# Notebook: Antibody Fv Mutants against CutA

Target, divalent-cation tolerance protein CutA from *Nitrosomonas* sp.: MIETMLVITNFPDKKSALTFAQALIDKRLAACVNIMNGCTSVYRWQNNTEIADEIPIFVKTQPAHYQQVEELIVAMHPYELPEVITVPITGGLSDYLQWIIEETT

Starting antibody Fv, heavy chain (H:) and light chain (L:), each numbered sequentially: VH: EVQLVQSGAEVKKPGESLKISCQAFGYDSDYSFNEWIRQMPGQGLEWIGLILIFIGYTNYNENFKGQATLSADKSSSTAYLQWSSLKASDTAMYFCARDLSESTYTWAPGYWGQGTMVTVSS VL: DVVMTQTPLSLPVTPGEPASISCTSGQSPRGPRYKISLHWYLQKPGQSPKLLIYKESNRFSGVPDRFSGSGSGTDFTLKISRVEAEDVGVYFCSQYLNLVSTFGQGTKLEIK

Predicted complex (target, then binder):
């Protein structure tokens, strides 16, 4: 069983997203980082409804690296409380999942 | 009480290299950054770079890329600054600093070492 | 590259009087979720810098309450309500953005 994981975060702009993605690849903390075109986020923050445009980022990695990925997000993210959530990858093309492991080892 | 202790003063000749250390005591967090700042005599503070100690990720002032190298030894809680091919203009007090250990979300270098005086002269 | 501009560079003060130091950031992202990453330090003669105020307005442990910080937009202010002899030294602002620290030029506070 190949255990892989998707880490999801949102950055406020593409430049900071690219810098973060490159750092993950350089440290072999991710095999691939997808930087999306954008989304509109609606949320409550300190008793106010906020609307922001954000750049969703998908990080393909292994569970063993989660703490290091989280630490890099917290270190590089401009927000006080950045969005960081995980989704286990429960299946996929086995050669692709194996490639994720190889590139993060 | 958190304390950063730096290695002692050094007298160097132009062209020589430098390696200075900064050891943390009483620092409770495994997740921190360490940064290096220098101060030439009578001058202000000049940022050299930082290292995210857990990951080993480094970021440098563009003016010092190729000269400064930052590293850390997590087991001894020690950060290092290496400087290649010193010039007389590199004569300065070199400080290390670490972020506050209260929270992973506090990005304020609040703990400073005592400084390492480096004198470069022939 | 962020530039921090500090004014004044020299600040002679009569003991017991207030003092104010300004710092302007060339870039300081502000918004409801953005980190406030501006800090103030005092460097007394012959010593390392010491943290006074972090994240614009939070006094560090042991710092007297006569020190306060505030900010609006890219402009930040350190105030000393009543200057004492022990407050002599050089004051630096700094900003911490995108894994880069930037320091102001320093303000030398002196008793006149």
């Amino acid at each position: 069983m190949i255990e892989t994981m998707l880490v999801i975060t949102n950055f406020p702009d593409k430049k900071s997203a690219l810098t973060f993605a490159q750092a993950l690849i350089d440290k072999r903390l991710a095999a691939c980082v997808n930087i999306m075109n954008g989304c509109t986020s609606v949320y409550r923050w300190q008793n106010n409804t906020e609307i922001a445009d954000e750049i969703p980022i998908f990080v393909k990695t292994q569970p063993a690296h989660y703490q290091q990925v989280e630490e890099l997000i917290v270190a590089m993210h401009p927000y006080e409380l950045p969005e960081v959530i995980t989704v286990p990858i429960t299946g996929g093309l086995s050669d692709y999942l194996q490639w994720i492991i190889e590139e993060t080892t | 009480e958190v304390q950063l202790v730096q290695s002692g003063a050094e007298v160097k000749k132009p062209g020589e290299s430098l390696k200075i250390s900064c050891q943390a005591f009483g620092y409770d967090s495994d997740y921190s950054f360490n940064e290096w700042i220098r101060q030439m005599p009578g001058q202000g503070l000049e940022w050299i770079g930082l290292i995210l100690i857990f990951i080993g990720y480094t970021n440098y002032n563009e003016n010092f890329k190729g000269q400064a190298t930052l590293s850390a030894d997590k087991s001894s809680s020690t950060a290092y600054l290496q400087w290649s091919s010193l010039k007389a203009s590199d004569t300065a007090m070199y400080f290390c600093a670490r972020d506050l250990s209260e929270s992973t979300y506090t990005w304020a270098p609040g703990y400073w070492g005592q400084g390492t005086m480096v004198t470069v002269s022939s | 590259d962020v530039v921090m501009t500090q004014t004044p560079l020299s600040l002679p003060v009569t003991p017991g009087e207030p003092a104010s130091i300004s710092c302007t950031s060339g870039q300081s992202p502000r918004g409801p979720r953005y980190k406030i990453s501006l800090h103030w330090y005092l460097q007394k003669p012959g010593q390392s810098p010491k943290l006074l105020i972090y994240k614009e307005s939070n006094r560090f442990s042991g710092v007297p309450d006569r020190f306060s910080g505030s900010g609006s937009g890219t402009d930040f202010t350190l105030k000393i309500s009543r200057v004492e002899a022990e407050d002599v030294g050089v004051y630096f602002c700094s900003q911490y953005l995108n894994l880069v620290s930037t320091f102001g030029q320093g303000t030398k506070l002196e008793i006149k």

The structures and binding effects below are all computed, best read as reasonable guesses from a prediction model; nothing was measured.

## 1. H:Tyr105 to Asn, L:Tyr34 to Asn

The first mutant changed one tyrosine in each chain. H:Tyr105, in CDR-H3, packed against target Val74. L:Tyr34, in CDR-L1, lay against target Pro12, Pro78 and Tyr79.

After both mutations, the binder was predicted to show a large loss in affinity relative to the starting design, which stayed the working design. The mutant had no reliable modelled placement, so its contacts could not be read. Asparagine is smaller and more polar than tyrosine and lacks its ring, which probably suits these largely nonpolar surfaces poorly. The two effects could not be separated.

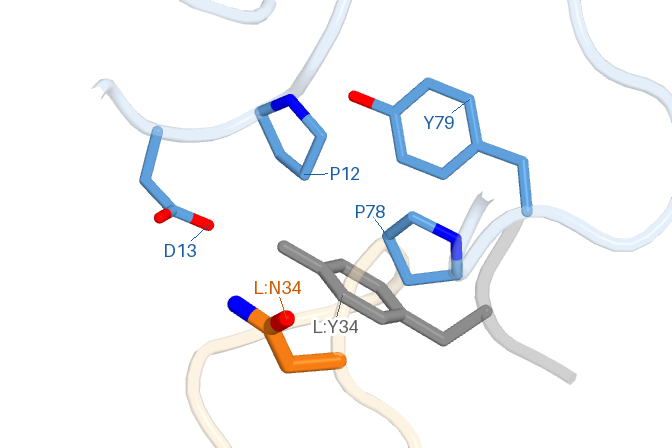
L:Tyr34 to Asn, old side chain gray, new one orange and target residues Pro12, Asp13, Pro78 and Tyr79 blue, with the mutant laid onto the earlier pose. Here and below, any dashes link polar atoms that lie close in one sampled model; the text follows the consensus of the predictions, so the two can differ.

## 2. H:Trp107 to Phe, L:Lys35 to Arg

H:Trp107, in CDR-H3, packed on target Val74 and Ala75. L:Lys35, in CDR-L1, packed on Pro78 and Tyr79, and its side chain hydrogen-bonded to the backbone of Val74 and His77. Its own backbone also paired with that of Pro78.

By prediction, the pair appeared to boost binding, and the double mutant became the working design. H:Phe107 kept both of the tryptophan's contacts. L:Arg35 kept the lysine's hydrogen bonds, added one to the backbone of Tyr79, and reached Glu80. Elsewhere, H:Tyr105 gained a hydrogen bond to Glu71, while H:Ile55 lost its backbone hydrogen bond to Lys27. Arginine can form more hydrogen bonds than lysine, which may have helped.

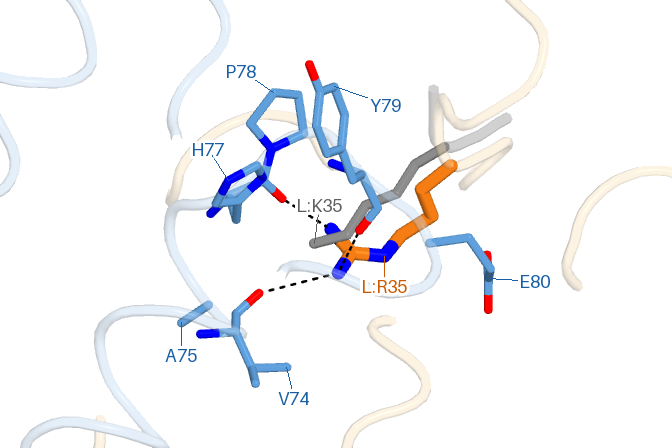
L:Lys35 to Arg, with target residues Val74, Ala75, His77, Pro78, Tyr79 and Glu80.

## 3. H:Ile55 to His, H:Phe107 to Ile

In the working design, H:Ile55 of CDR-H2 packed on target Lys27, Gln68, Glu71 and Leu72. H:Phe107 covered Val74 and Ala75.

The predicted effect of this mutant on binding was unfavorable, and neither mutation was kept. H:His55 touched only Gln68, and H:Ile107 kept Val74 but lost Ala75. H:Leu52 picked up a contact with Glu71. Histidine is more polar than isoleucine, so it was probably a weaker partner for Leu72, but the loss of the aromatic ring at 107 may have mattered too.

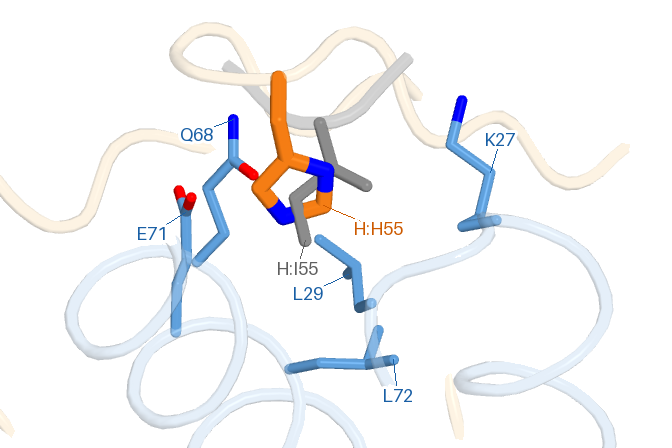
H:Ile55 to His, with target residues Lys27, Leu29, Gln68, Glu71 and Leu72.

## 4. H:Tyr105 to Arg, L:Asn98 to Glu

H:Tyr105 now hydrogen-bonded to target Glu71 and packed on it and on Val74. L:Asn98, in CDR-L3, only skirted Ala75 and Met76.

The double mutant's modelled grip on the target was tighter than before, and both mutations were carried forward. H:Arg105 still packed on Val74 but gave up the contacts with Glu71. L:Glu98 packed on Met76 and Pro78, while L:Pro32 lost its packing on Glu50. A positive charge at H:105 may suit a neighborhood containing the acidic Glu71 and Glu80, though no salt bridge was modelled there.

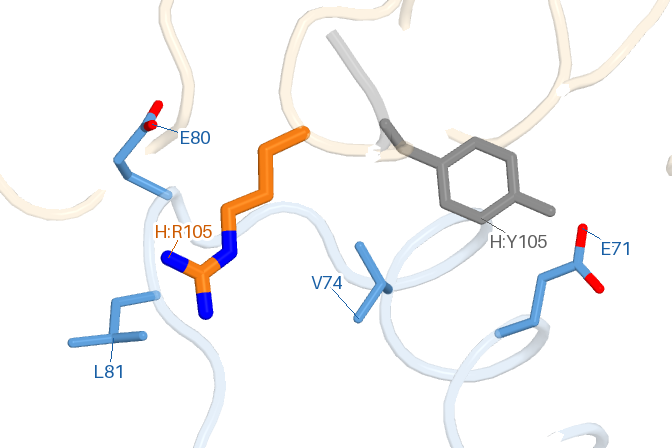
H:Tyr105 to Arg, with target residues Glu71, Val74, Glu80 and Leu81.

## 5. H:Leu52 to Val, H:Tyr57 to Phe

Both positions lie in CDR-H2. H:Leu52 packed on target Ala75, and H:Tyr57 on Ala23, Lys27 and Leu72.

Introduced into the working design, the pair produced a predicted loss in binding, so the working design stood. H:Phe57 kept all three of the tyrosine's packing contacts. H:Val52 lost Ala75 and came only marginally near Glu71, perhaps because valine is shorter than leucine. H:Phe33 took up contact with Ala75 and L:Arg35 with Glu80, while H:Ile55 lost Glu71. The contacts point more toward position 52, but the mutations were not tested apart.

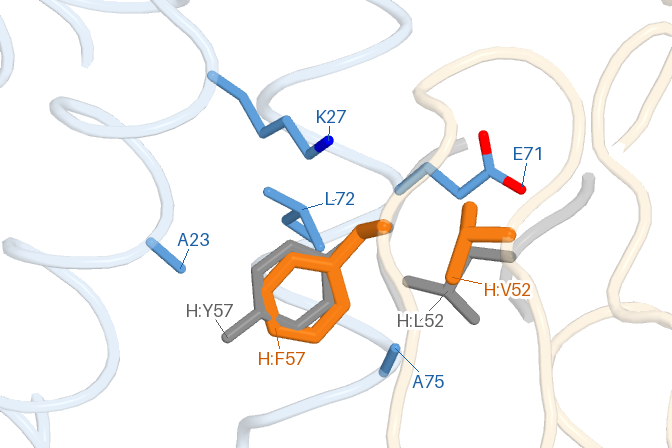
H:Leu52 to Val and H:Tyr57 to Phe, with target residues Ala23, Lys27, Glu71, Leu72 and Ala75.

## 6. L:Tyr34 to Leu, L:Tyr96 to His

L:Tyr34 still packed on target Pro12, Pro78 and Tyr79. L:Tyr96, in CDR-L3, used its side chain to hydrogen-bond to the backbone of Ala75.

Modelling of this mutant suggested much poorer binding to the target, and the working design was unchanged. L:Leu34 held Pro78 and Tyr79 but lost Pro12, while L:His96 made no lasting contact. L:Glu98 also lost Pro78, despite new packing by L:Pro32 on Glu50 and L:Arg35 on Glu80. Leucine is nonpolar but lacks an aromatic ring, so greasiness alone may not replace tyrosine at L:34. The lost hydrogen bond at L:96 may also have contributed.

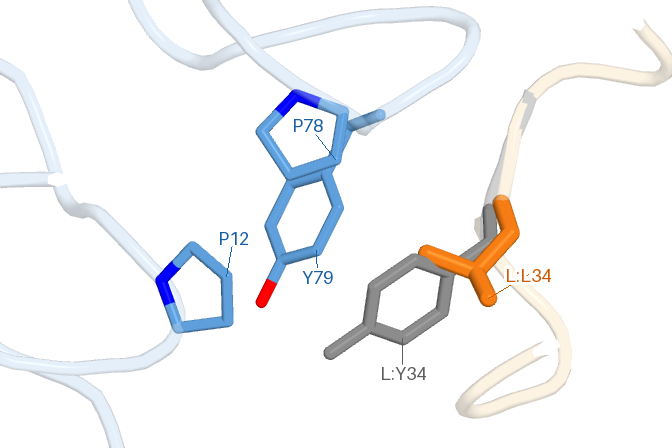
L:Tyr34 to Leu, with target residues Pro12, Pro78 and Tyr79.

## 7. L:Arg33 to Pro, L:Tyr34 to His

These neighbors sit in CDR-L1. L:Arg33 packed on target Tyr43, Trp45 and Tyr79, formed a salt bridge with Glu54, and paired backbone to backbone with Glu80. L:Tyr34 held Pro12, Pro78 and Tyr79.

After both mutations, the binder was predicted to show a large loss in affinity relative to the working design, which was retained. The model gave no dependable placement, so no new contacts could be assigned. Proline has no charge with which to replace the salt bridge to Glu54, a likely part of the problem, but the share due to L:His34 remained unknown.

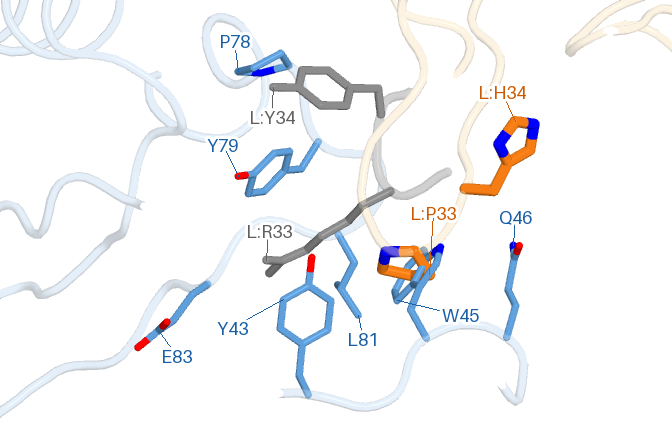
L:Arg33 to Pro and L:Tyr34 to His, with target residues including Tyr43, Trp45, Pro78 and Tyr79, the mutant laid onto the earlier pose.

## 8. L:Arg30 to Tyr, L:Arg35 to Gly

L:Arg30, in CDR-L1, made only marginal contact with target Pro78. L:Arg35 did far more: its side chain hydrogen-bonded to the backbone of Val74, His77 and Tyr79, it packed on Tyr79, and its backbone paired with Pro78.

By prediction, this mutant appeared to compromise binding severely, and the working design stayed in place. The antibody was modelled in a different position, with neither new residue in lasting contact with the target. Glycine has no side chain to supply the arginine's hydrogen bonds, which is the likelier cause, though L:Tyr30 was not tested alone.

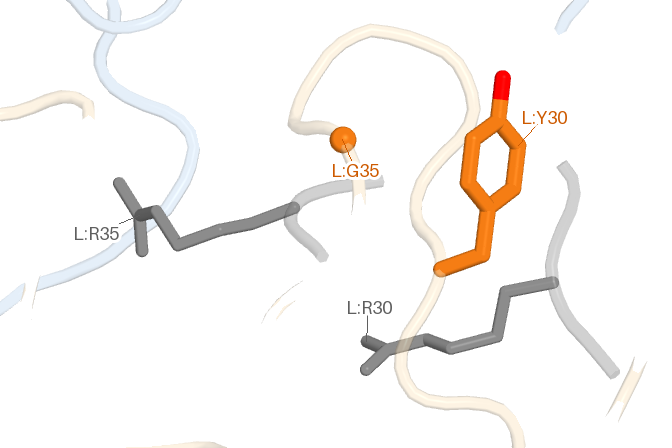
L:Arg35 to Gly and L:Arg30 to Tyr, with the old binder laid onto the new pose and no target residue close enough to be drawn.

## 9. H:Tyr31 to Lys, L:Arg33 to Trp

H:Tyr31, in CDR-H1, hydrogen-bonded to target Gln67 and Glu70 and packed on Glu71. L:Arg33 retained its packing on Tyr43, Trp45 and Tyr79, its salt bridge with Glu54 and its backbone pairing with Glu80.

The predicted effect on binding was null, so the working design did not change. H:Lys31 kept Gln67 and Glu71 but lost Glu70. L:Trp33 lost the salt bridge, yet held the three aromatic residues and the backbone pairing, and added Glu50 and Ala52. Broad aromatic packing may have made up for the missing charge.

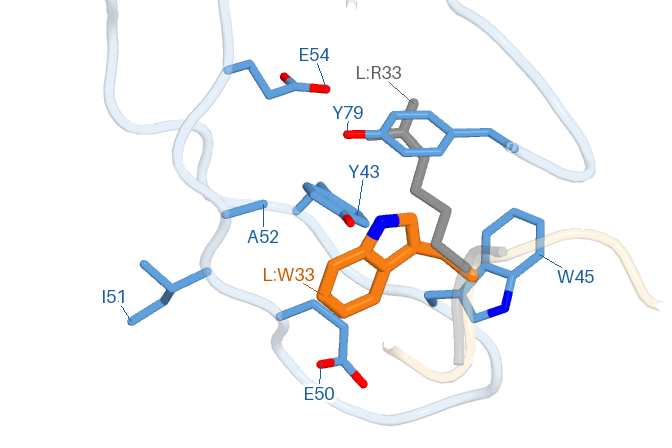
L:Arg33 to Trp, with target residues including Tyr43, Trp45, Glu50, Ala52, Glu54 and Tyr79.

## 10. H:Phe107 to Val, L:Arg33 to Glu

H:Phe107 packed on target Val74 and Ala75. L:Arg33 again made its aromatic contacts, its salt bridge with Glu54 and its backbone pairing with Glu80.

The mutant's modelled grip on the target was looser than before, and neither mutation was adopted. H:Val107 made no lasting contact. L:Glu33 kept Tyr79 and the backbone pairing, but lost Tyr43, Trp45 and the salt bridge, and placed its negative charge near Glu50. Repulsion between like charges probably contributed. New contacts from H:Ser32 to Glu71, H:Phe33 to Ala75 and H:Arg105 to Glu80 did not compensate.

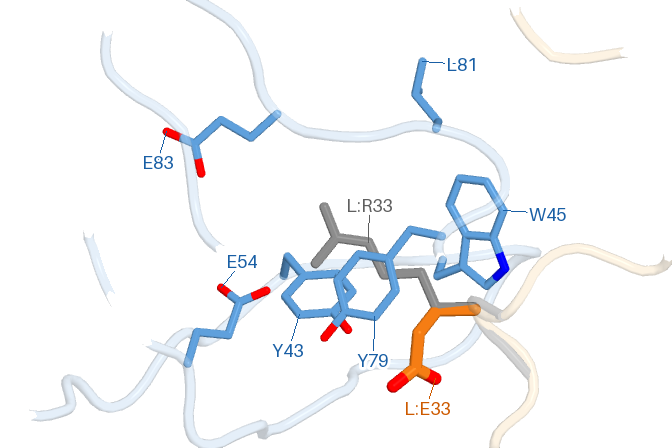
L:Arg33 to Glu, with target residues Tyr43, Trp45, Glu54, Tyr79, Leu81 and Glu83.

## 11. H:Tyr31 to Ser, H:Glu102 to Ile

H:Tyr31 still reached target Gln67, Glu70 and Glu71. H:Glu102, in CDR-H3, had no lasting contact with the target.

Introduced into the working design, the pair produced a predicted gain in binding, and the double mutant became the new working design. H:Ser31 touched nothing steadily, but H:Ile102 packed on Glu71. H:Ser32 now hydrogen-bonded to Glu71, H:Phe33 packed on Ala75, and H:Arg105 hydrogen-bonded to the backbone of Glu80, while H:Phe54 lost Gln68. Removing an acidic side chain near the target's glutamates may have eased repulsion, but the two mutations were never separated.

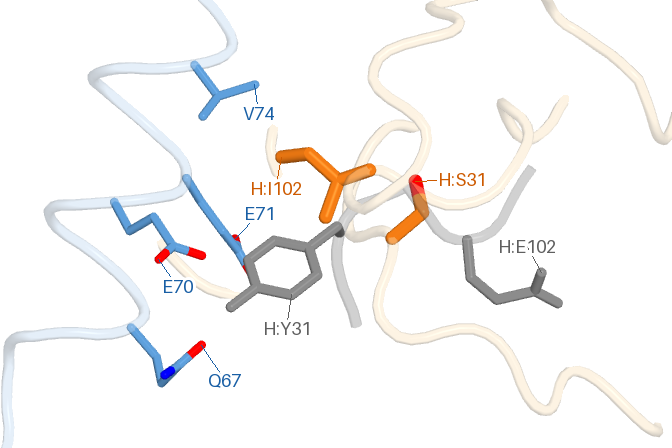
H:Tyr31 to Ser and H:Glu102 to Ile, with target residues Gln67, Glu70, Glu71 and Val74.

## 12. H:Phe33 to Pro, L:Pro32 to Arg

H:Phe33, in CDR-H1, packed on target Ala75. L:Pro32, in CDR-L1, made a backbone hydrogen bond to Trp45.

Modelling of this mutant suggested unchanged binding to the target, and the working design was kept. H:Pro33 lost Ala75. L:Arg32 preserved the backbone hydrogen bond, packed on Asn48 and formed a salt bridge with Glu50. H:Ser31 gained Glu71 and H:Phe54 regained Gln68, but H:Ser32 lost its hydrogen bond to Glu71. The new charge pairing may have offset losses in the heavy chain.

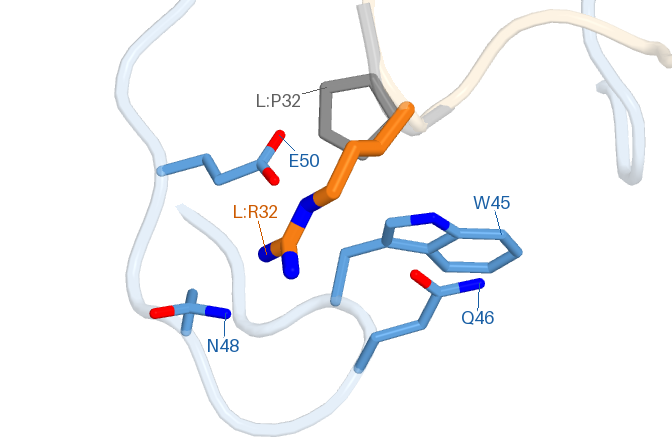
L:Pro32 to Arg, with target residues Trp45, Gln46, Asn48 and Glu50.

## 13. L:Arg33 to Trp, L:Tyr34 to Gly

L:Arg33 packed on target Tyr43, Trp45 and Tyr79, bridged to Glu54 and paired with the backbone of Glu80. L:Tyr34 packed on Pro12, Pro78 and Tyr79.

After both mutations, the binder was predicted to show a large loss in affinity relative to the working design, which remained in use. L:Trp33 kept the aromatic contacts and backbone pairing, but L:Gly34 hardly met Pro78 or Tyr79. The modelled pose shifted, costing L:Pro32 its hydrogen bond to Trp45 and L:Arg35 those to the backbone of Val74 and His77. Since L:Trp33 had been tolerated alongside H:Lys31, the missing side chain at L:34 is the likelier cause.

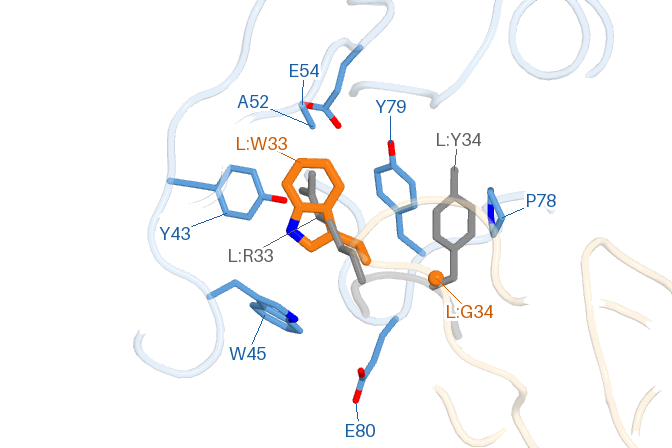
L:Arg33 to Trp and L:Tyr34 to Gly, with target residues including Tyr43, Trp45, Glu54, Pro78 and Tyr79.

## 14. H:Asp30 to Trp, H:Phe54 to Trp

H:Asp30, in CDR-H1, lay at the margin of target Glu71. H:Phe54, in CDR-H2, was only loosely near Gln68 and Glu71.

By prediction, the two mutations together appeared neutral, and the working design was not replaced. H:Trp30 found no lasting contact. H:Trp54 packed on Gln67 and Gln68, but H:Ser32 lost its hydrogen bond to Glu71. The larger aromatic surface at H:54 may have been balanced by that loss.

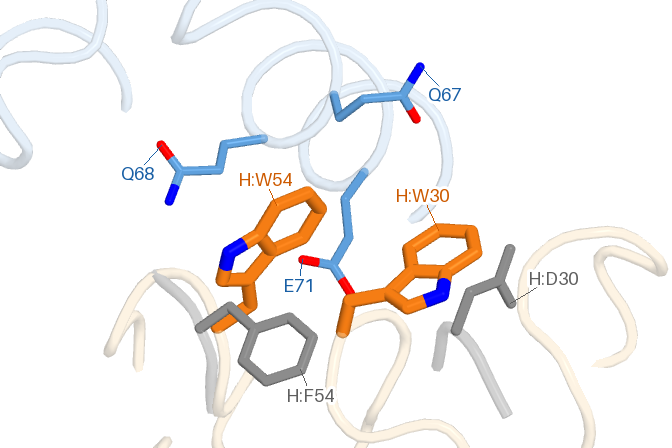
H:Phe54 to Trp and H:Asp30 to Trp, with target residues Gln67, Gln68 and Glu71.

## 15. H:Ser32 to Thr, L:Tyr34 to Arg

H:Ser32, in CDR-H1, hydrogen-bonded to target Glu71. L:Tyr34 retained its packing on Pro12, Pro78 and Tyr79.

The predicted effect on binding was unfavorable, and the working design was left as it was. H:Thr32 kept the hydrogen bond and added packing on Glu71. L:Arg34 held only Pro78, while L:Pro32 lost its backbone hydrogen bond to Trp45 and L:Glu98 lost Pro78. Arginine is long but not aromatic, and its charge probably fits this pocket of prolines and tyrosine less well.

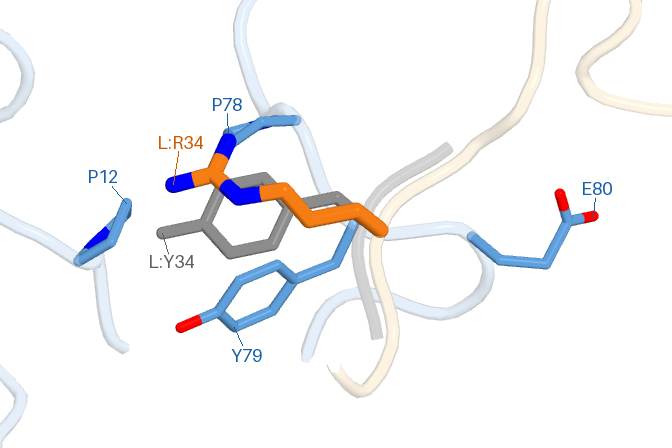
L:Tyr34 to Arg, with target residues Pro12, Pro78, Tyr79 and Glu80.

## 16. H:Phe33 to His, L:Arg30 to Ala

H:Phe33 packed on target Ala75. L:Arg30 had no lasting contact with the target.

The mutant's modelled grip on the target was looser than before, so both mutations were dropped. H:His33 still packed on Ala75, and L:Ala30, like the arginine before it, made no steady contact. The contacts therefore do not explain the loss.

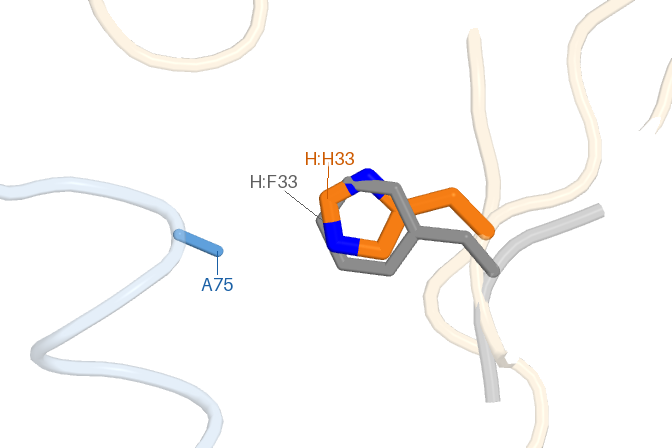
H:Phe33 to His, with target residue Ala75.

## 17. H:Phe54 to Tyr, L:Tyr96 to Met

H:Phe54 sat loosely near target Gln68 and Glu71. The side chain of L:Tyr96 hydrogen-bonded to the backbone of Ala75.

Introduced into the working design, the pair produced a predicted loss in binding and was not carried forward. H:Tyr54 stayed marginal to Gln68, and L:Met96 made no lasting contact. H:Ser31 gained a hydrogen bond to Glu71 as H:Ser32 lost its own, H:Tyr57 exchanged Lys27 for Met76, and L:Glu98 lost Pro78. Methionine is a poor substitute for tyrosine's hydrogen-bonding side chain, which probably contributed.

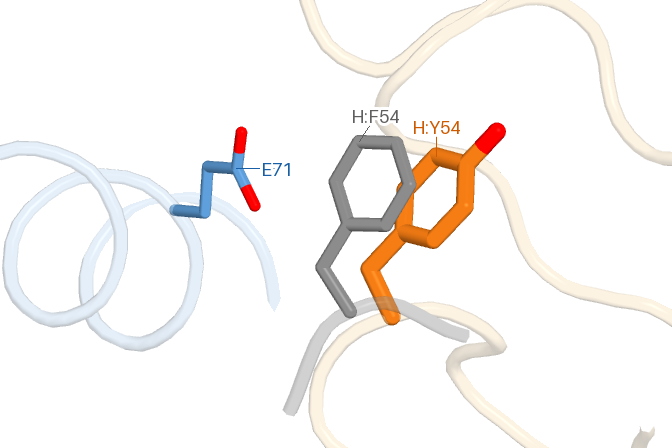
H:Phe54 to Tyr, with target residue Glu71.

## The final design

The best design overall was the double mutant from Trial 11. It differed from the start by H:Tyr31 to Ser, H:Glu102 to Ile, H:Tyr105 to Arg, H:Trp107 to Phe, L:Lys35 to Arg and L:Asn98 to Glu, and its predicted binding was far better than the starting design's.

Final design: VH: EVQLVQSGAEVKKPGESLKISCQAFGYDSDSSFNEWIRQMPGQGLEWIGLILIFIGYTNYNENFKGQATLSADKSSSTAYLQWSSLKASDTAMYFCARDLSISTRTFAPGYWGQGTMVTVSS VL: DVVMTQTPLSLPVTPGEPASISCTSGQSPRGPRYRISLHWYLQKPGQSPKLLIYKESNRFSGVPDRFSGSGSGTDFTLKISRVEAEDVGVYFCSQYLELVSTFGQGTKLEIK

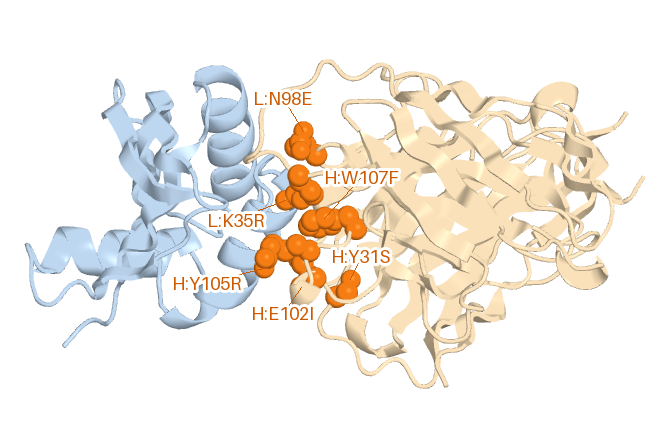
The whole final complex, target pale blue and binder pale orange, with the side chains that differ from the start as orange spheres.

## What this target appears to want

The predictions favored a light chain anchored through CDR-L1. At L:34 they favored tyrosine against target Pro12, Pro78 and Tyr79: Asn, Leu, His, Gly and Arg all appeared in weaker mutants, though always beside a second mutation. At L:35 they favored a long, basic side chain, preferably arginine, that hydrogen-bonds to the target's backbone around Val74 to Tyr79; glycine was to be avoided. L:33 suited arginine, which pairs with Glu54, and seemed to tolerate tryptophan, but proline and glutamate came with losses. Tyrosine at L:96 was worth keeping for its hydrogen bond to Ala75, since both His and Met lost it.

In the heavy chain, the predictions favored a nonpolar, preferably aromatic side chain at H:107 over Val74 and Ala75, where Phe did better than Ile or Val. They also favored keeping Ile at H:55 and Leu at H:52. Arginine at H:105 and isoleucine at H:102 appeared in improved mutants, near a target surface rich in glutamate, where added negative charge is a risk unless it has a clear partner. L:Glu98 was an exception that came with a gain, alongside H:Arg105. H:31 and H:54 looked more permissive, and H:33 gave mixed results.

Because every mutant carried two mutations, these preferences are inferences about positions, not isolated effects.